# Shaping a minibinder for a Streptomyces cupredoxin-like protein

The target is an EfeO-type cupredoxin-like domain-containing protein from Streptomyces, possibly just one domain of it.

Target sequence: MLATACSNGDDQPASPSPAPSSSATAGTQSITMENFAFSPADLQVRPGEKITVVNKDSAAHTVTATEGDTFDTGNIPGGKSGTFTAPAEAGEYAFVCTFHPNMTGTLIVR

The site consists mostly of loops, comprising target F36, T64 through D69, D72 and T98 through M103, along with V96 on a strand. An 88-residue minibinder faces it with helices 2 and 3.

Starting binder: DEMEEFKRMFEKIFKQMSEKKKKKYRKVFRKSRKQFYEMYKKLRKNKKNLTPEQREEFKDFAESFISFLKSLGLDYKDFKKFIDDFLN

The two are predicted to dock like this:
Amino acid sequence: MLATACSNGDDQPASPSPAPSSSATAGTQSITMENFAFSPADLQVRPGEKITVVNKDSAAHTVTATEGDTFDTGNIPGGKSGTFTAPAEAGEYAFVCTFHPNMTGTLIVR
Amino acid sequence: DEMEEFKRMFEKIFKQMSEKKKKKYRKVFRKSRKQFYEMYKKLRKNKKNLTPEQREEFKDFAESFISFLKSLGLDYKDFKKFIDDFLN
Repeated sequence: MLATACSNGDDQPASPSPAPSSSATAGTQSITMENFAFSPADLQVRPGEKITVVNKDSAAHTVTATEGDTFDTGNIPGGKSGTFTAPAEAGEYAFVCTFHPNMTGTLIVR
Repeated sequence: DEMEEFKRMFEKIFKQMSEKKKKKYRKVFRKSRKQFYEMYKKLRKNKKNLTPEQREEFKDFAESFISFLKSLGLDYKDFKKFIDDFLN
């Protein structure tokens, strides 16, 4: 019985790798309005999902679908929140703030 | 008068859009115009006494709308002049 246990593997990287794999979570059900921008600008949700909209700016904002009457929060005053319901039909729905129409986003329903 | 000029400016801008863009943006354009109109009306009544906050809010509105028109390739020069004249 010849067991020569010479293990000198001291080459261990000092860097941990804590990589959570949940960054692709669909259905974040909130939109933050801050600095005249939507965050996230592209939000993926399920049909009929309720979405919370938080206005962190002092200016009023809306989340308004650009085509049809699929959704519109109306005026959300500065520092307030609102909600809307995602369309029942799958698709991509552009939206804007009607106070600041260069403020744009996309709701992806699937 | 100034109210008629305001309405004519927005009508002129909207007419520049293709039929596809008109369908896509009619609701947004109409709501933005109404919101501008209400703000303009309010500020016009006390133009000499605008607070810095009122001036900045109106300017932010105008700059956002100009950026929107630029992104669509629309002529915004008359609108920009109107805003500049009002704030001066």

All structures and binding changes here are computed predictions rather than measurements. Each step substitutes binder residues in the working design, the best one so far, and is judged against it.

## Step 1: S32->I and S67->I

Binder S32, on helix 2, hydrogen-bonds to the backbone of target T98, and S67, on helix 3, rests against target N102. Would you estimate that isoleucine at both improves, impairs or maintains binding?

Result: It likely improves binding, and this becomes the working design. I32 trades the hydrogen bond for packing on target T98 and P101, I67 stays on N102, and binder V28 loses touch with target V96. Burying more nonpolar surface may explain the gain, though neither substitution is tested alone.

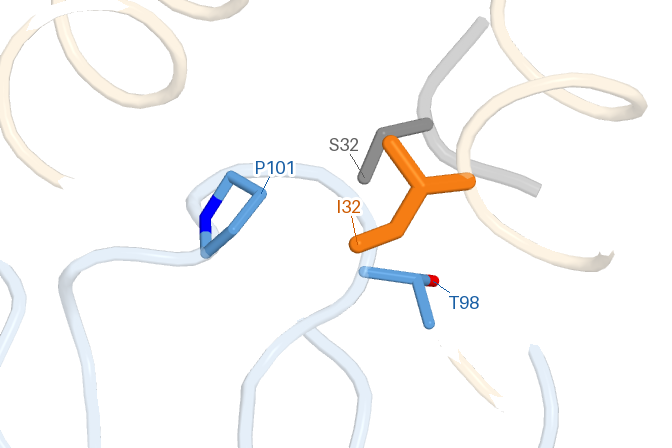
S32->I beside target T98 and P101, with the old side chain gray, the new one orange and target residues blue. Throughout, dashed lines are the polar contacts of just the one model drawn; the description keeps to bonds found in a majority of the models.

## Step 2: Q35->Y and S64->N

Binder Q35, on helix 2, hydrogen-bonds to target T98 and lies against T98 and F99. S64, on helix 3, touches target H100 and hydrogen-bonds to N102. How would a binder carrying both substitutions fare?

Result: Likely far worse than the working design, which stays. No reliable bound arrangement emerges. Both replacements are larger, so crowding against the target loop is plausible.

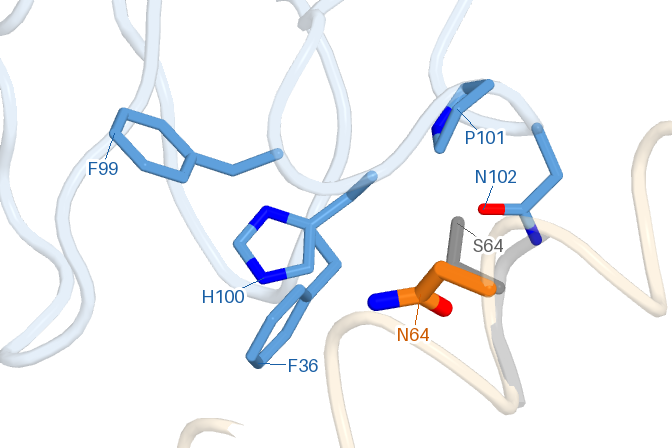
S64->N, overlaid on the earlier design's pose, near target H100, P101 and N102.

## Step 3: D60->E and F68->A

On helix 3, binder D60 grazes target F36 and H100, while F68 packs against target P101 and N102. Does this pair sacrifice binding strength?

Result: Yes, predicted strength falls sharply, and the pair is dropped. The binder cannot be placed with confidence. Alanine removes the ring covering target P101, which seems more disruptive than lengthening an acid.

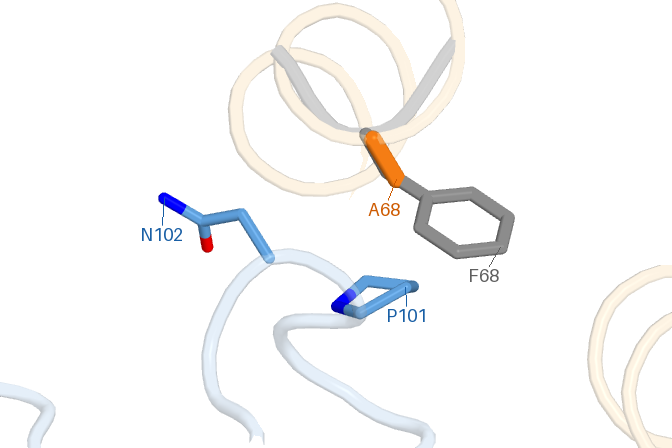
F68->A, overlaid on the earlier design's pose, beside target P101 and N102.

## Step 4: Y25->W and F68->Y

Binder Y25, on helix 2, only brushes target T66, and F68 covers target P101 and N102. Is this variant worse at binding than the working design?

Result: Yes, it is predicted to be worse and is set aside. Both new rings keep the old contacts, which leaves the loss unexplained. The added hydroxyl at 68 or the bulk at 25 could be responsible.

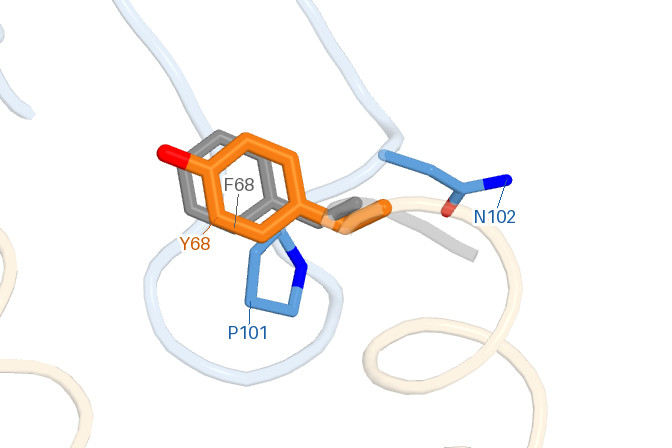
F68->Y next to target P101 and N102.

## Step 5: D60->E and F68->W

Binder D60 again starts at the fringe of target F36 and H100, and F68 against P101 and N102. Does this combination make a weaker binder?

Result: No, a stronger one is predicted, and both substitutions carry forward. E60 reaches target F36, and W68 sits on P101. This variant differs from step 3 only at 68, so tryptophan is clearly favored over alanine, probably because a broad aromatic face suits proline's ring.

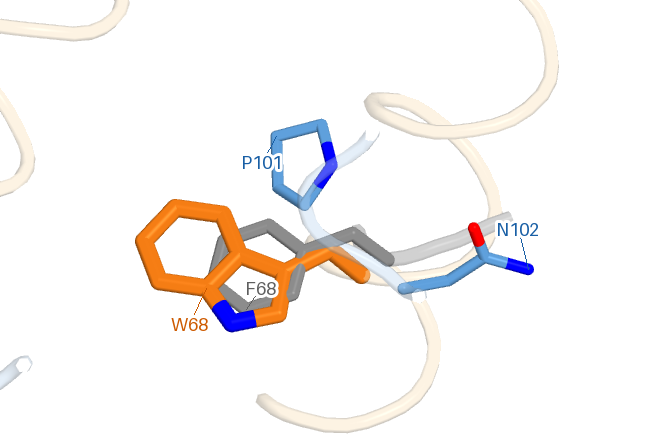
F68->W next to target P101 and N102.

## Step 6: M17->F and K24->R

Binder M17 lies in a loop with no lasting target contact, and K24, on helix 2, leans on target E67. Do these substitutions improve, impair or maintain binding?

Result: They likely maintain it and are not kept. F17 remains off the interface, and R24 skims target T66, E67 and A94. Elsewhere, binder K27 gains a salt bridge to target D69 and W68 touches N102, without evident benefit.

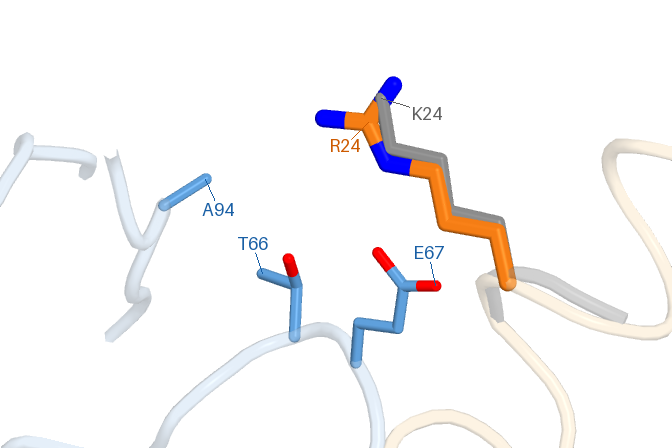
K24->R near target T66, E67 and A94.

## Step 7: K24->M, K27->R, Q35->Y and F61->Y

On helix 2, binder K24 touches target E67, K27 touches G68, and Q35 hydrogen-bonds to T98 beside F99. Binder F61, on helix 3, packs against target F99. How would the binder fare with all four substitutions?

Result: Likely far worse, so the working design stands. M24 makes only glancing contact, R27 forms a salt bridge with target D69, and Y61 hydrogen-bonds to the T98 backbone. Y35 packs against T98 and F99 without glutamine's bond, and binder S64 loses its bonds to the backbone of target H100 and N102. The tyrosines may crowd F99 and shift helix 3.

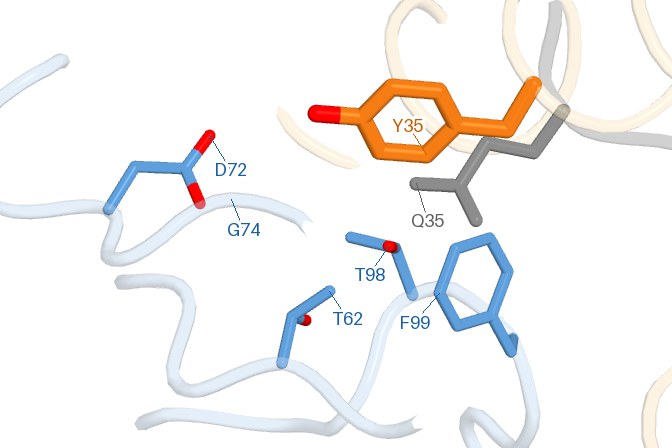
Q35->Y among target residues including D72, T98 and F99.

## Step 8: E60->T

Binder E60 rests on target F36. Does a shorter, uncharged threonine sacrifice binding strength?

Result: No, predicted strength is preserved, and E60 stays. T60 makes the same contact, suggesting that the negative charge matters little here.

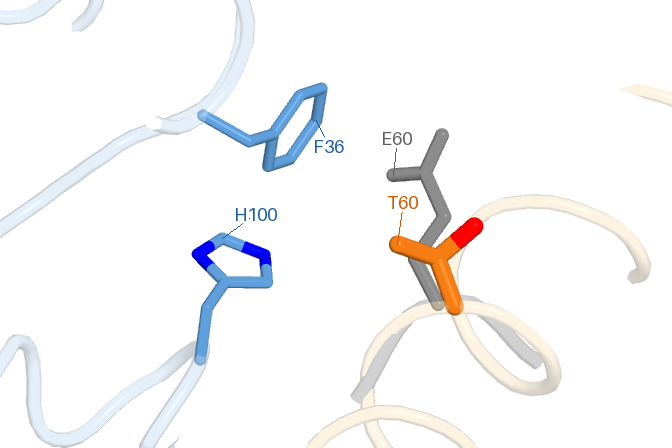
E60->T near target F36 and H100.

## Step 9: F61->M

Binder F61 sets its ring against target F99. Is the methionine variant worse at binding?

Result: No, it is predicted to be better and becomes the working design. M61 keeps the same partner, so the contacts alone do not explain the gain. A flexible nonpolar chain may fit against F99 more easily than a rigid ring.

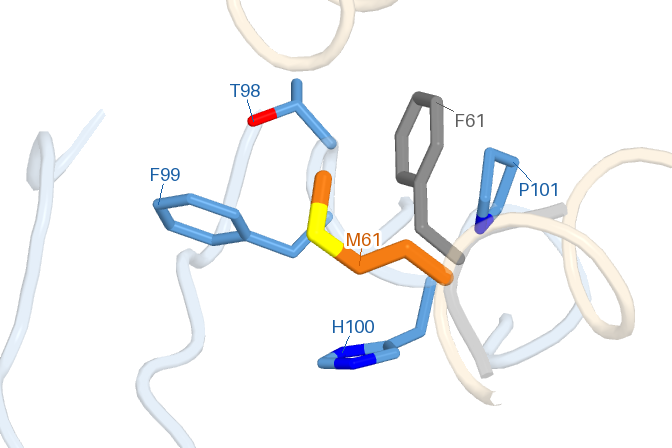
F61->M beside the target loop from T98 to P101.

## Step 10: V28->Y and F65->T

Binder V28, on helix 2, sits on target T66, and F65, on helix 3, sits on target P101. Does this pair make a weaker binder?

Result: Yes, a far weaker one by prediction, and it is discarded. No trustworthy complex emerges. Tyrosine may be too large for valine's space, while threonine offers P101 less nonpolar cover, and either could be the cause.

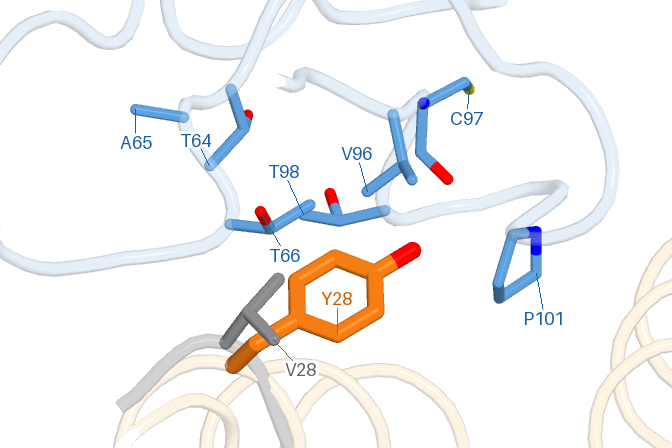
V28->Y, overlaid on the earlier design's pose, near target T66, V96, T98 and P101.

## Step 11: K27->Y and F65->G

Binder K27 lies along target D69, and F65 meets target P101. Would you estimate that these substitutions improve, impair or maintain binding?

Result: They likely impair it and are not adopted. Y27 touches target G68 and D69, while G65 scarcely reaches P101. Glycine removes packing and tends to loosen helices, making it the likelier cause, though the lost positive charge at 27 could contribute.

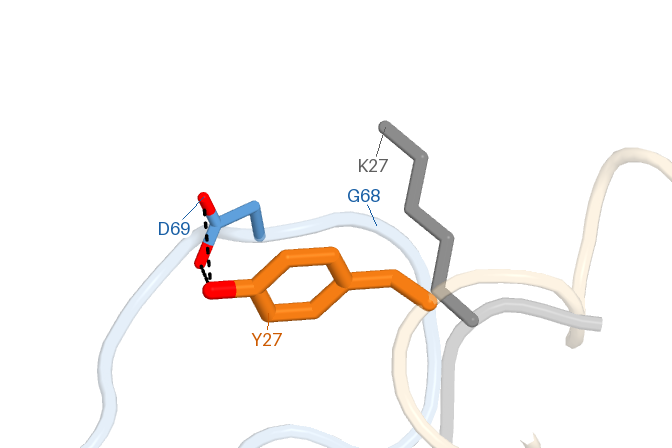
K27->Y beside target G68 and D69.

## Step 12: I32->L

Binder I32 packs against target T98 and P101. Were the binder to carry its isomer leucine, how would it fare?

Result: Likely far worse, so I32 stays. L32 keeps P101 but loses T98, and binder K31 loses a salt bridge to target D69. The two side chains are equally large and similarly nonpolar, so shape seems decisive: isoleucine branches closer to the backbone.

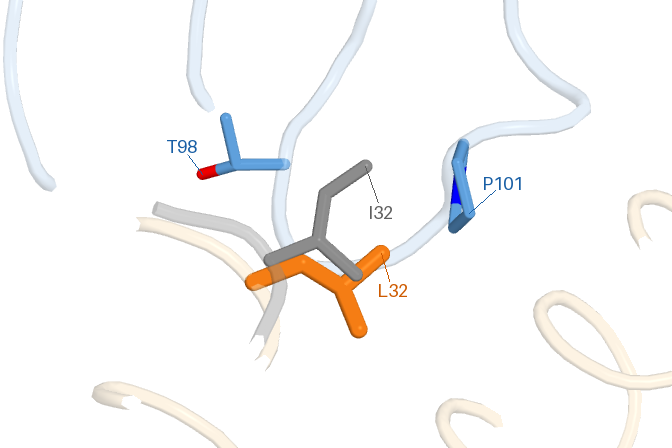
I32->L beside target T98 and P101.

## Step 13: E11->D

Binder E11, on helix 1, has no persistent contact with the target. Does shortening it to aspartate sacrifice binding strength?

Result: No, strength is expected to hold, and the working design is unchanged. D11 keeps the charge and also stays clear of the target.

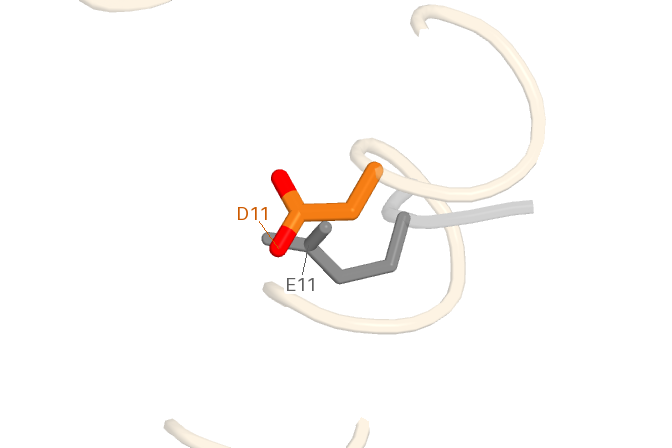
E11->D, with no target residue close enough to be drawn.

## Step 14: Q35->F and I67->H

Binder Q35 hydrogen-bonds to target T98 and touches F99, while I67 rests on target N102. Is this variant worse at binding?

Result: Yes, it is predicted to be worse and is dropped. F35 keeps only F99, and H67 remains on N102. A ring at 35 also accompanies the losses in steps 2 and 7, hinting at limited room, although it is never tested alone.

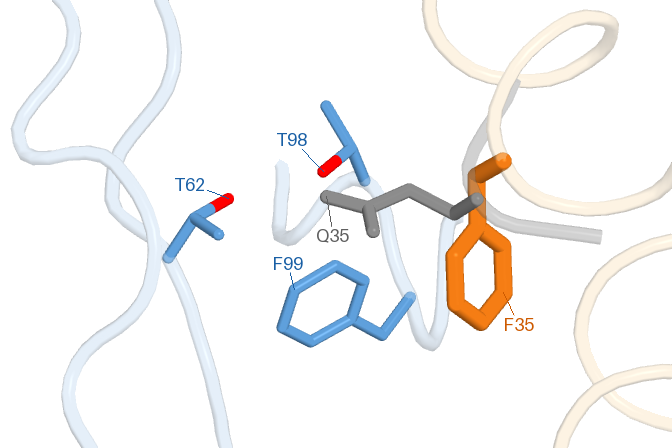
Q35->F near target T62, T98 and F99.

## Step 15: Y25->F, K27->L, E60->R and I67->F

Binder Y25 brushes target T66, K27 lies along D69, E60 touches target F36, and I67 touches N102. Does replacing all four make a weaker binder?

Result: No, predicted binding is about unchanged, and none is kept. F25 settles onto target T66, L27 meets G68 and D69, and R60 and F67 retain their partners. These positions appear tolerant, even of charge reversal at 60, though gains and losses could cancel.

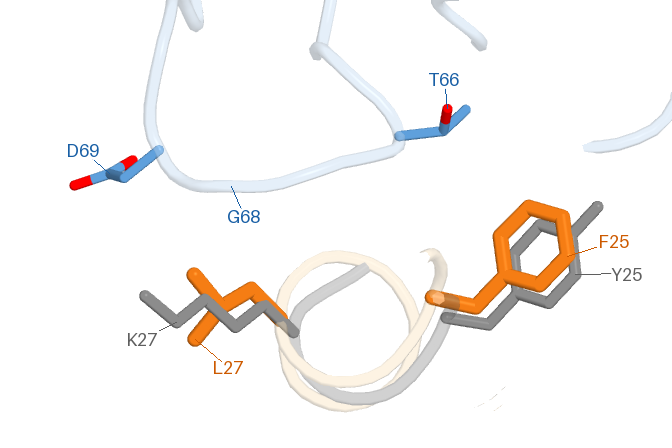
K27->L and Y25->F near target T66, G68 and D69.

## Step 16: Q35->A and F65->L

Binder Q35 bonds to target T98 and packs against T98 and F99, and F65 covers target P101. Do these smaller side chains improve, impair or maintain binding?

Result: They likely improve it, and both join the working design. A35 still touches F99 and L65 still covers P101, so the hydrogen bond to T98 appears dispensable. Trimming bulk may let the helices seat better, with leucine retaining nonpolar cover that threonine and glycine lack.

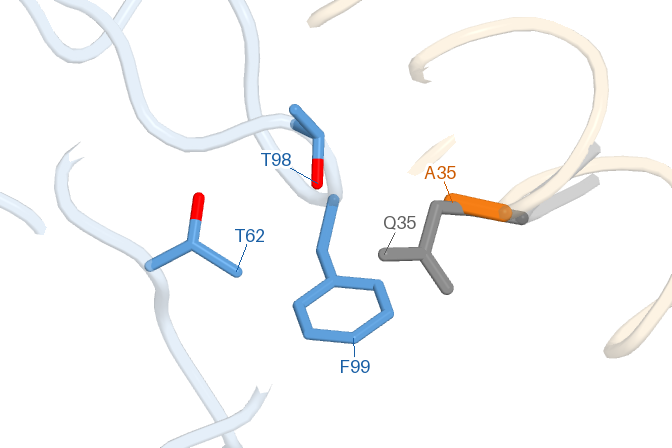
Q35->A near target T62, T98 and F99.

## Step 17: K24->R

Binder K24 leans on target E67. How would the binder fare with arginine as its only substitution?

Result: Likely on par with the working design, which keeps K24. R24 adds a salt bridge to E67, but such pairs often yield little when they compete with water.

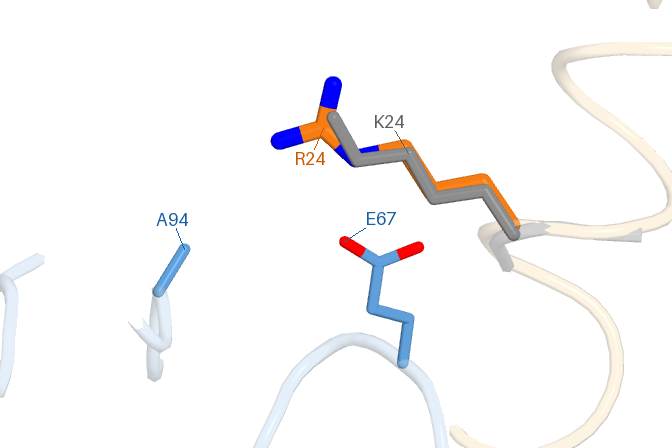
K24->R near target E67 and A94.

## Step 18: K7->L, K24->I, F36->N and S71->K

Binder K24 touches target E67. Binder K7 on helix 1, F36 on helix 2 and S71 on helix 3 have no regular target contact. Do these substitutions sacrifice binding strength?

Result: No, predicted strength improves, and all four are kept. I24 packs against target E67, K71 hydrogen-bonds to N102, and binder L7 and N36 remain off the interface. Binder K31 gains contact with target T98, while S64 gives up its bond to the N102 side chain. K71's longer reach may help, but no substitution is isolated.

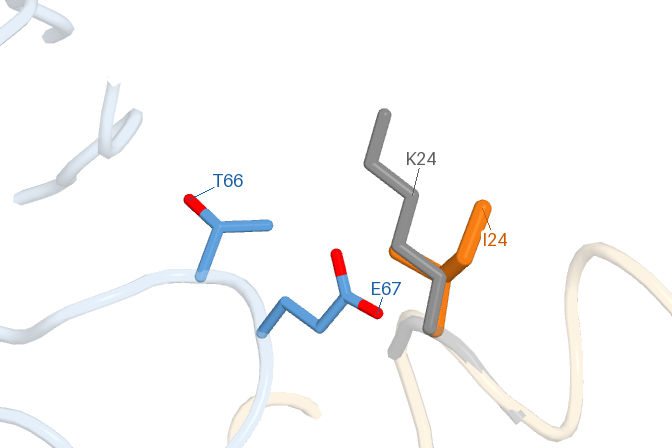
K24->I beside target T66 and E67.

## What this target wants from a binder

The design from step 18 is best overall, with a confidently modelled interface and predicted binding far better than the start's.

Final binder: DEMEEFLRMFEKIFKQMSEKKKKIYRKVFRKIRKANYEMYKKLRKNKKNLTPEQREEFKEMAESLIIWLKKLGLDYKDFKKFIDDFLN

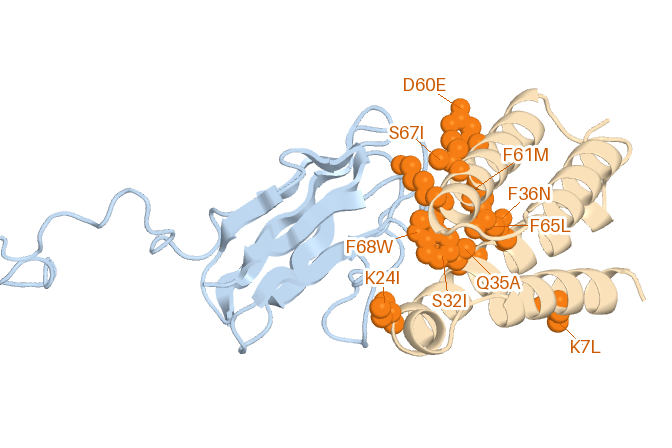
The final complex, with the target pale blue, the binder pale orange and side chains that differ from the start as orange spheres.

The predictions favor closely fitted nonpolar side chains around the target loop from T98 to N102. Binder I32 spans T98 and P101, M61 meets F99, and these two have the most direct support. P101 also takes a broad tryptophan at binder 68 and a substantial nonpolar residue such as leucine at 65. A small alanine at 35 suits the space beside F99.

Polar contacts surround this core in the favored design. Binder S64 bonds to the backbone of target H100 and N102, K71 reaches N102, and K27 and K31 pair with the acidic patch of D69 and D72. Binder V28 rests on target T66. Positions 24, 27, 60 and 67 appear more permissive, and an extra salt bridge at 24 brings no predicted gain.

The predictions most clearly disfavor leucine at 32 and alanine at 68. On weaker evidence from combined substitutions, they also argue against rings at 28 or 35, asparagine at 64, glycine or threonine at 65, and tyrosine at 61 or 68.